Mutating a minibinder against a HicA family toxin

The target is a bacterial addiction module toxin of the HicA family.

Target sequence: MGLLSGLSYRDIARKLRVAGFEFDRTAKGSHEIWRNKLDGRRTTVPHHPGTLPEGTVRAIIRQAGLSVSEFIDL

Starting binder sequence: GESEEERRDRLAEEAIERVGELLEEARETGSRSVFRRAERVARRAMRRQRFSPAVRRIFRRVLRAARRELARQ

The two are predicted to dock like this:
């Protein structure tokens, strides 16, 4: 299991809120747009049960403008 | 009872919300004094609350970007 394994939507949402993001709107395919209150940056988060694939989590982190190490620390 | 980690996260979220409100006002009004207040609030929060390195970096990055934007005006 990698450093980003085992993270659920709830885990991702909590970390994003601490980083300044808030839910903005729903997009297609149960994807959500989250927007950073400080600078308007966006990231897209799938909302489904269970843990998210590591590649998906990496994409969320990259779009959020964070490093993996920063995200883990949140 | 709130854990130490939960308390730190809550305080970070509150500080981010307050700084975000001030930055929005500074952008809308073009007011450098409101921007300086946002900087002071962020620095005070970081000093008093022992935020994680990730949160500190986010604050610094966002404040630097906002300073550049206001300086262009």
């Amino acid at each position: 299991m990698g450093l980003l394994s085992g993270l659920s939507y709830r885990d991702i949402a909590r970390k994003l809120r601490v980083a300044g993001f808030e839910f903005d709107r729903t997009a297609k395919g149960s994807h959500e747009i989250w927007r950073n209150k400080l600078d308007g940056r966006r990231t897209t988060v799938p909302h489904h049960p269970g843990t998210l694939p590591e590649g998906t989590v990496r994409a969320i982190i990259r779009q959020a403008g964070l490093s993996v190490s920063e995200f883990i620390d949140l | 009872g709130e854990s130490e980690e939960e308390r730190r996260d809550r305080l970070a979220e509150e500080a981010i919300e307050r700084v975000g409100e001030l930055l929005e006002e500074a952008r809308e009004t073009g007011s450098r004094s409101v921007f300086r207040r946002a900087e002071r609030v962020a620095r005070r929060a970081m000093r008093r609350q022992r935020f994680s390195p990730a949160v500190r970096r986010i604050f610094r990055r966002v404040l630097r970007a906002a300073r550049r934007e206001l300086a262009r005006q």

All structures here are computed rather than measured, so read every effect on binding as a prediction drawn from them.

What happens if we make Glu13Pro in the binder's first helix?

Prediction: The modelled interface deteriorates. Glu13 rests against the target's Arg17 and Val18, and with proline there the binder cannot be placed reliably, which leaves no new contacts to tell us why. The starting design remains our template, the best design so far and the one we mutate next.

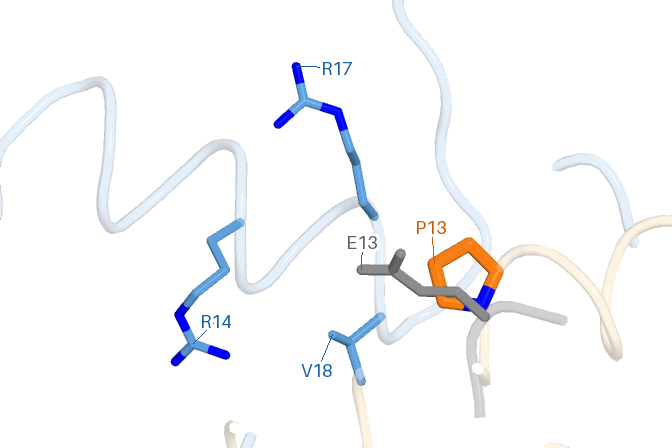
Glu13Pro near target Arg14, Arg17 and Val18, with the old side chain gray, the new one orange and target residues blue. Dashes in these pictures mark polar contacts in a single prediction; the text follows the consensus of the predictions, so the two can differ.

How does a more hydrophobic first helix fare, with Ala12Phe/Glu13Leu/Arg27Ile?

Prediction: This candidate is less likely to bind, by the model. Ala12 has no steady partner, but Glu13 lies against the target's Arg17 and Val18, and Arg27 hydrogen-bonds to the backbone of target Leu38. Isoleucine's side chain cannot make that bond, though without a dependable pose we cannot single out one mutation.

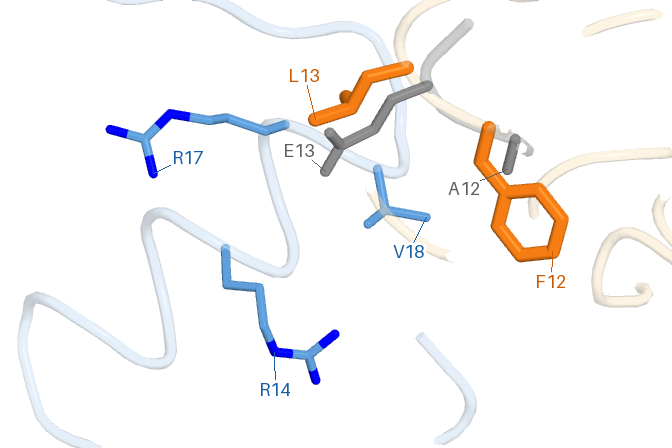
Glu13Leu and Ala12Phe, shown with target Arg14, Arg17 and Val18.

What if we add charges to that helix with Ile16Glu/Gly20Arg?

Prediction: The pair is predicted to impair binding, and no clear binding mode emerges. In the template, Ile16 meets target Gly20 and Leu38, while the binder's own Gly20 grazes target Lys37 and Leu38. Charged groups may be poorly suited to the nonpolar surface around that leucine.

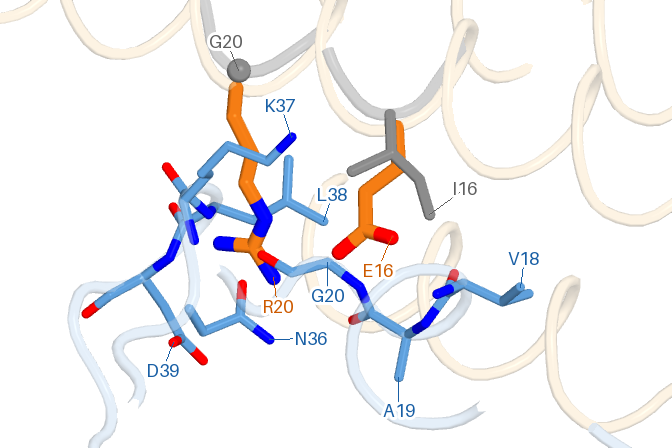
Ile16Glu/Gly20Arg laid onto the template's pose, near target Gly20, Lys37 and Leu38.

What about larger side chains on the first and third helices, Glu13Tyr/Val62Met?

Prediction: These mutations are predicted to be harmful. The binder's position becomes uncertain, so we can reason only from the old contacts. Val62 sits against the target's Leu38 and Asp39, where methionine may be too long, but the tyrosine, replacing a contact with target Arg17 and Val18, could also be responsible.

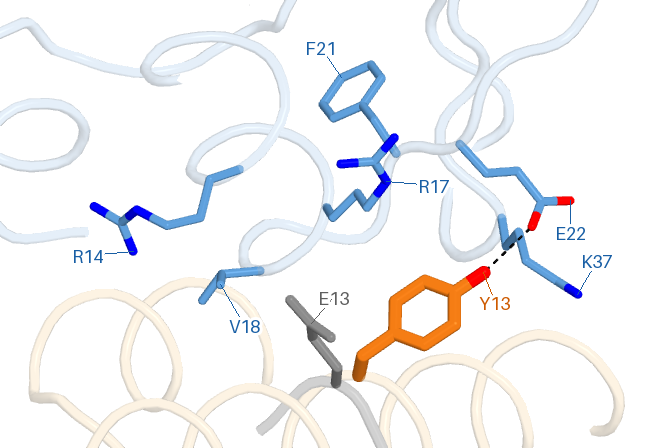
Glu13Tyr amid target residues including Arg17, Val18 and Lys37.

What would you expect from Glu5Lys/Val62Ala, on the same two helices?

Prediction: The modelled interface improves greatly. Ala62 keeps the contact with target Leu38 and lets go of Asp39. Binder Ile58 shifts from target Ala19 to Leu38, and binder Arg61 reaches target Arg41. Lys5, replacing a glutamate with no steady contact, sits near the like charge of target Arg14, which loses its salt bridge to binder Asp9. Since that looks unfavorable, a better seating of the third helix is the likelier explanation, although neither mutation is tested alone. This candidate becomes the template.

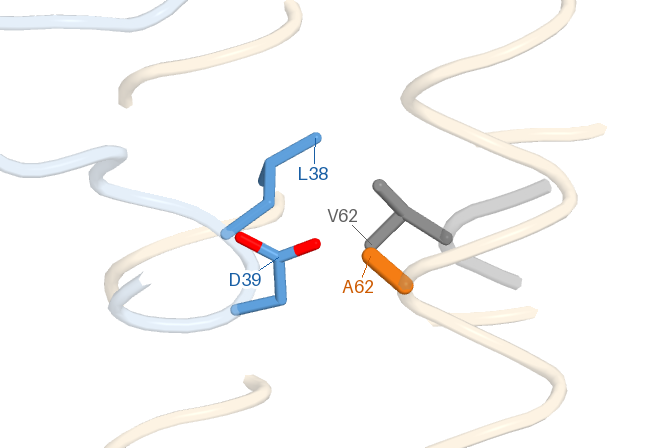
Val62Ala beside target Leu38 and Asp39.

Does shortening a side chain by one carbon matter, as in Glu13Asp?

Prediction: It is predicted to impair binding severely. Asp13 gives up glutamate's packing against target Arg17 and Val18 and forms a salt bridge with target Lys37, while binder Ile58 regains target Ala19. The switch of partners may reflect a less favorable seating of the binder. Keeping the charge does not guarantee keeping the contacts.

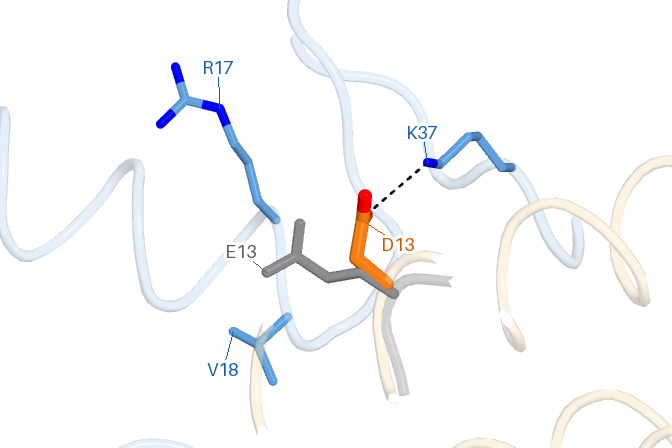
Glu13Asp with target Arg17, Val18 and Lys37.

How does the third helix respond to Ala54Leu/Arg61Ile?

Prediction: Binding becomes far less likely, by the model, and no trustworthy pose is found. Ala54 nestles among target Leu66, Glu70 and Leu74, where leucine may not fit. Arg61 forms a salt bridge with target Asp39 and hydrogen bonds to the backbone of target Ala64 and Gly65, none of which isoleucine can replace. Either change could explain the result.

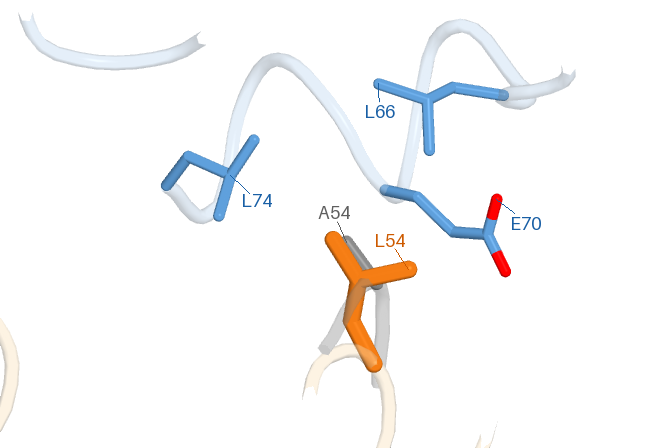
Ala54Leu among target Leu66, Glu70 and Leu74.

Where does Glu13Trp/Ile58Gln/Arg61Glu take us?

Prediction: The modelled interface deteriorates sharply. Trp13 holds target Arg17 but loses Val18. Gln58 keeps target Leu66 and trades Leu38 for hydrogen bonds to Asn36 and Arg41. Glu61 forms a salt bridge with that same Arg41, giving up the backbone bonds and the bridge to target Asp39. The new polar contacts probably do not repay what is lost, since polar groups must shed water to make them.

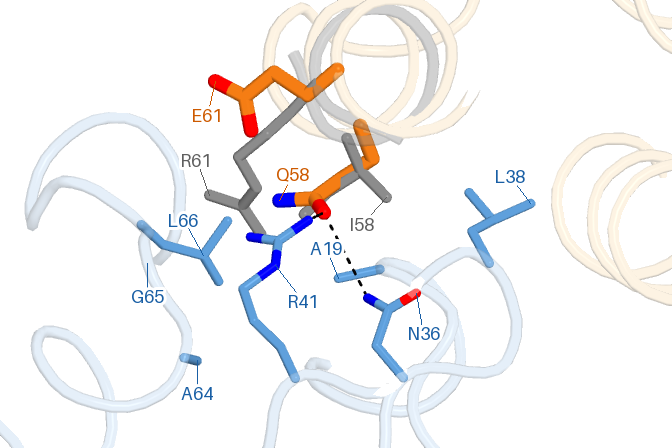
Ile58Gln and Arg61Glu with target residues including Asn36, Leu38, Arg41 and Leu66.

What does Ala66Arg do, farther along the third helix?

Prediction: It is predicted to be harmless, with no real gain. Alanine has no steady contact, whereas arginine hydrogen-bonds to the backbone of target Leu38 and leans on Asp39. The cost of holding a flexible side chain still may cancel the benefit. We keep the template.

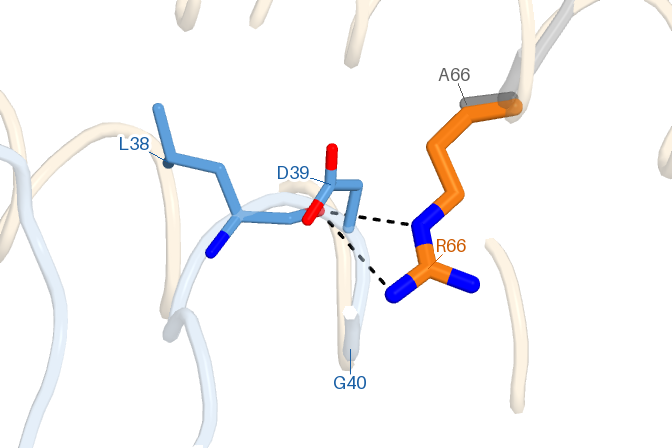
Ala66Arg next to target Leu38, Asp39 and Gly40.

What if we exchange three side chains for close relatives, Val19Ile/Ile58Leu/Phe59Tyr?

Prediction: The combination is predicted to be very harmful. Ile19 and Tyr59 still touch target Leu38, but Leu58 leaves it for target Ala19 while keeping Leu66. Binder Ala54, Val55 and Arg57 lose their packing against target Leu74, Val18 and Glu70, respectively. This suggests that the new shapes unsettle the third helix, outweighing a restored salt bridge from binder Asp9 to target Arg14.

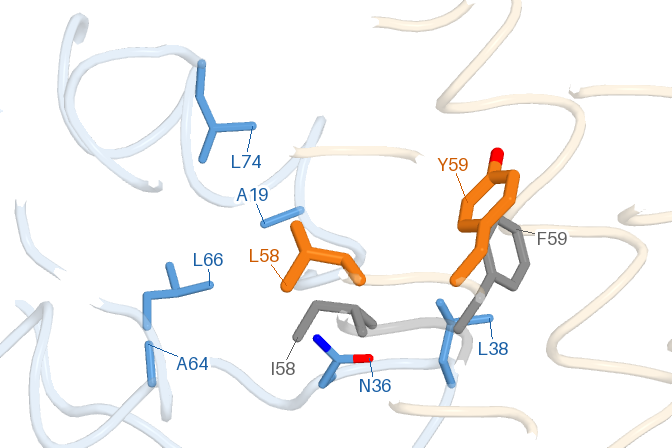
Ile58Leu and Phe59Tyr with target residues including Ala19, Leu38 and Leu66.

And Asp9Glu/Glu13Arg/Val19Thr, back on the first helix?

Prediction: By the model, this candidate is much less likely to bind. Glu9 keeps target Val18 and gains a salt bridge with Arg14. Arg13 loses target Val18 and brings a positive charge against Arg17, while Thr19 presents a more polar side chain to target Leu38. Those last two mutations are plausible causes, but the contacts alone do not explain so large a drop.

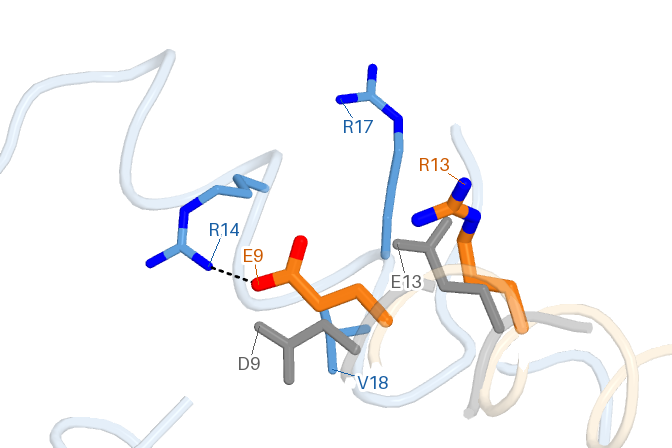
Asp9Glu and Glu13Arg facing target Arg14, Arg17 and Val18.

What comes of adding an arginine in a loop and removing one from the third helix, Ser52Arg/Arg61Ser?

Prediction: Modelled binding is essentially unchanged. Where Ser52 only brushes the target, Arg52 makes a salt bridge and a backbone hydrogen bond with target Asp73 and lies against Leu74. Ser61 replaces arginine's network with a hydrogen bond to target Arg41, and binder Glu13 slips off target Arg17 and Val18. Gains and losses may balance, and the template stays.

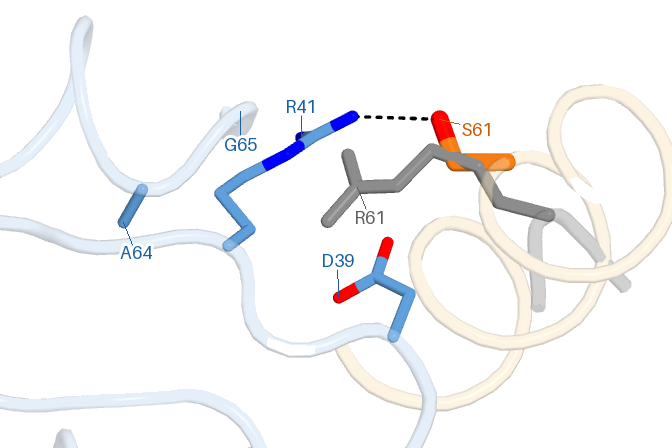
Arg61Ser with target Asp39, Arg41, Ala64 and Gly65.

How would you call Glu21Ala/Arg57Ala/Ala71Glu?

Prediction: These mutations are predicted to improve binding. Binder positions 21 and 71 have no steady target contact before or after. Ala57 only skims target Glu70, losing arginine's salt bridge there and its bond to the backbone of target Gly65. Elsewhere, binder Asp9 regains its bridge to target Arg14, binder Glu17 settles against target Lys37, and the backbone of binder Ala54 bonds to target Asp73, although some packing on target Val18 and Leu38 is lost. The binder may sit better overall, but no single mutation can take the credit. All three enter the template.

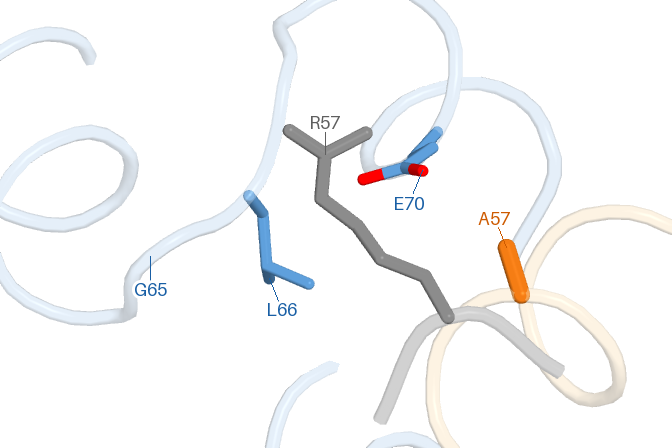
Arg57Ala near target Gly65, Leu66 and Glu70.

What happens when we introduce two rings with Gly20Tyr/Ile58His?

Prediction: The modelled interface deteriorates badly, leaving the pose in doubt. Binder Gly20 lies just within reach of target Lys37 and Leu38, so tyrosine may crowd them. Histidine puts a polar ring where Ile58 meets the nonpolar Ala19 and Leu66 of the target, another likely mismatch.

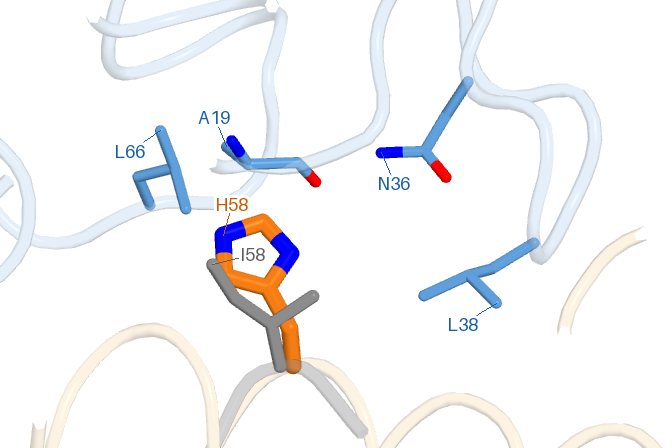
Ile58His laid onto the template's pose, with target Ala19, Asn36, Leu38 and Leu66.

What does trimming the first helix with Ile16Ala do?

Prediction: The mutation is predicted to be helpful. Isoleucine touches target Gly20, Lys37 and Leu38, while alanine touches only Leu38. Neighboring binder Glu17 stops packing against target Lys37, though their salt bridge holds, and nears the like charge of target Glu22. These contacts do not explain the gain; perhaps the target's loops accommodate a small side chain more easily. We carry Ala16 into the template.

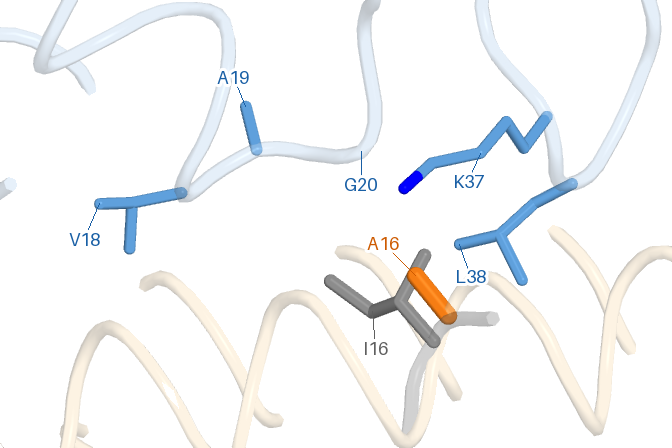
Ile16Ala opposite target Val18, Ala19, Gly20, Lys37 and Leu38.

How about an extra carbon on the third helix, Val55Leu?

Prediction: The candidate is about as likely to bind as the template, by the model. Valine makes only glancing contact with target Val18 and Leu74, while leucine rests against Val18. Target Leu74 meanwhile passes from binder Ala54 to Ile58. Packing seems to be merely redistributed, and we keep valine.

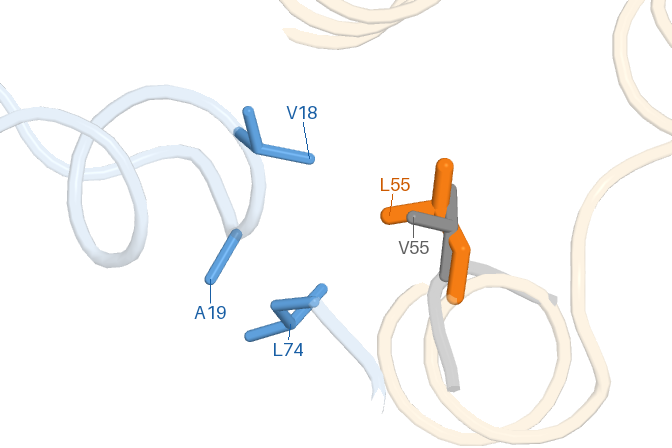
Val55Leu with target Val18, Ala19 and Leu74.

What do you make of Glu17Tyr/Pro53Glu/Arg61His?

Prediction: Together they are predicted to impair binding. Tyr17 lies against target Lys37 but cannot keep the salt bridge, and Glu53 loses proline's faint contact with target Asp73. His61 turns to target Asp39 and Arg41, abandoning arginine's bond to the Gly65 backbone and its bridge to Glu70. The lost charge pairs are a reasonable suspect.

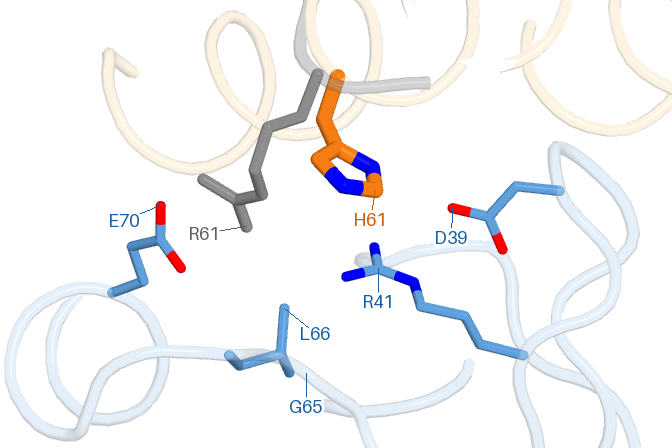
Arg61His with target Asp39, Arg41, Gly65, Leu66 and Glu70.

What does Glu13Pro do on the present template?

Prediction: Here it is predicted to be harmless. Proline keeps glutamate's contact with target Arg17, adds Val18, and makes a backbone hydrogen bond with target Lys37. Binder Lys5 also bonds to the backbone of target Leu74. These gains may offset the strain proline usually puts on a helix. We do not adopt it, but the contrast with our first candidate shows how a mutation's effect depends on the surrounding sequence.

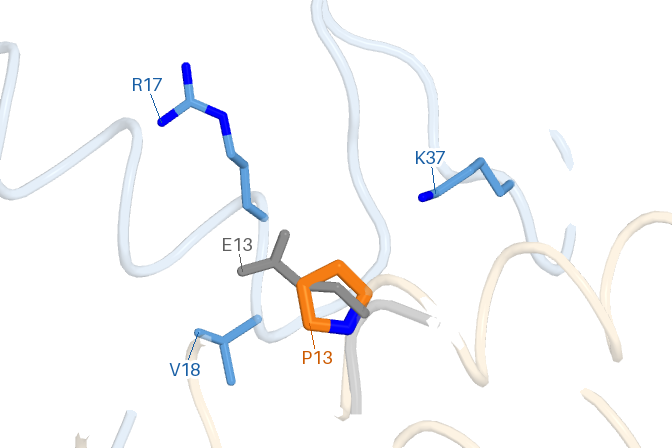
Glu13Pro beside target Arg17, Val18 and Lys37.

What if we put a negative charge on the third helix with Ala65Glu?

Prediction: The modelled interface holds steady. Neither alanine nor glutamate makes a lasting contact with the target here, which probably explains the indifference. The template is unchanged.

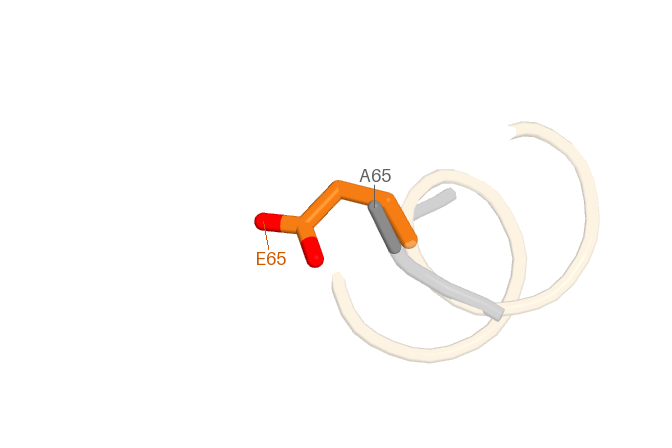
Ala65Glu, with no target residue close enough to be drawn.

The best design is therefore the template carrying Glu5Lys/Ile16Ala/Glu21Ala/Arg57Ala/Val62Ala/Ala71Glu. It is predicted to bind far better than the starting design, and its interface is modelled with confidence.

Final binder sequence: GESEKERRDRLAEEAAERVGALLEEARETGSRSVFRRAERVARRAMRRQRFSPAVRAIFRRALRAARRELERQ

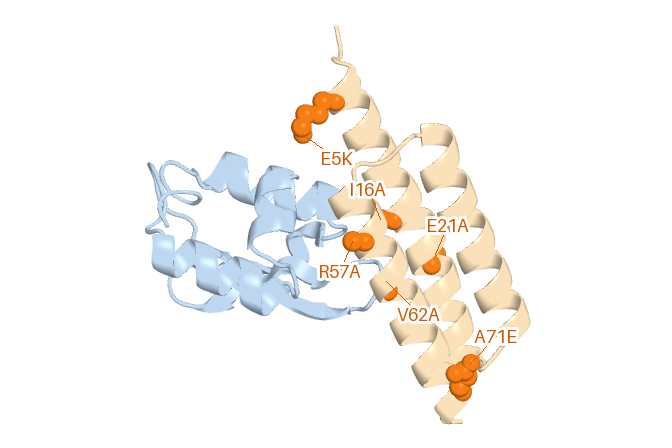
The final complex, with the target pale blue, the binder pale orange and side chains that differ from the start as orange spheres.

So what does this target want from a binder? The predictions favor a compact nonpolar surface around target Leu38, supplied by binder Ala16, Val19, Phe59 and Ala62, with Ile58 against target Ala19 and Leu66. They favor small side chains at binder positions 16, 54 and 62, with Ala54 tucked against target Glu70, Asp73 and Leu74, although only the benefit of Ala16 is shown in isolation.

Around that center, they favor complementary charges: binder Asp9 for target Arg14, binder Glu17 for target Lys37, and binder Arg61 for target Glu70 and the Gly65 backbone. At binder position 13, nothing tried beats glutamate lying along target Arg17.

They argue against aspartate at binder position 13 and, from combined mutations only, against bulk at 20, 54 or 62 and against replacing Ile58. Nor do they reward contacts for their own sake: several candidates gain a salt bridge or hydrogen bond without benefit, while every predicted improvement includes trimming an interface side chain to alanine.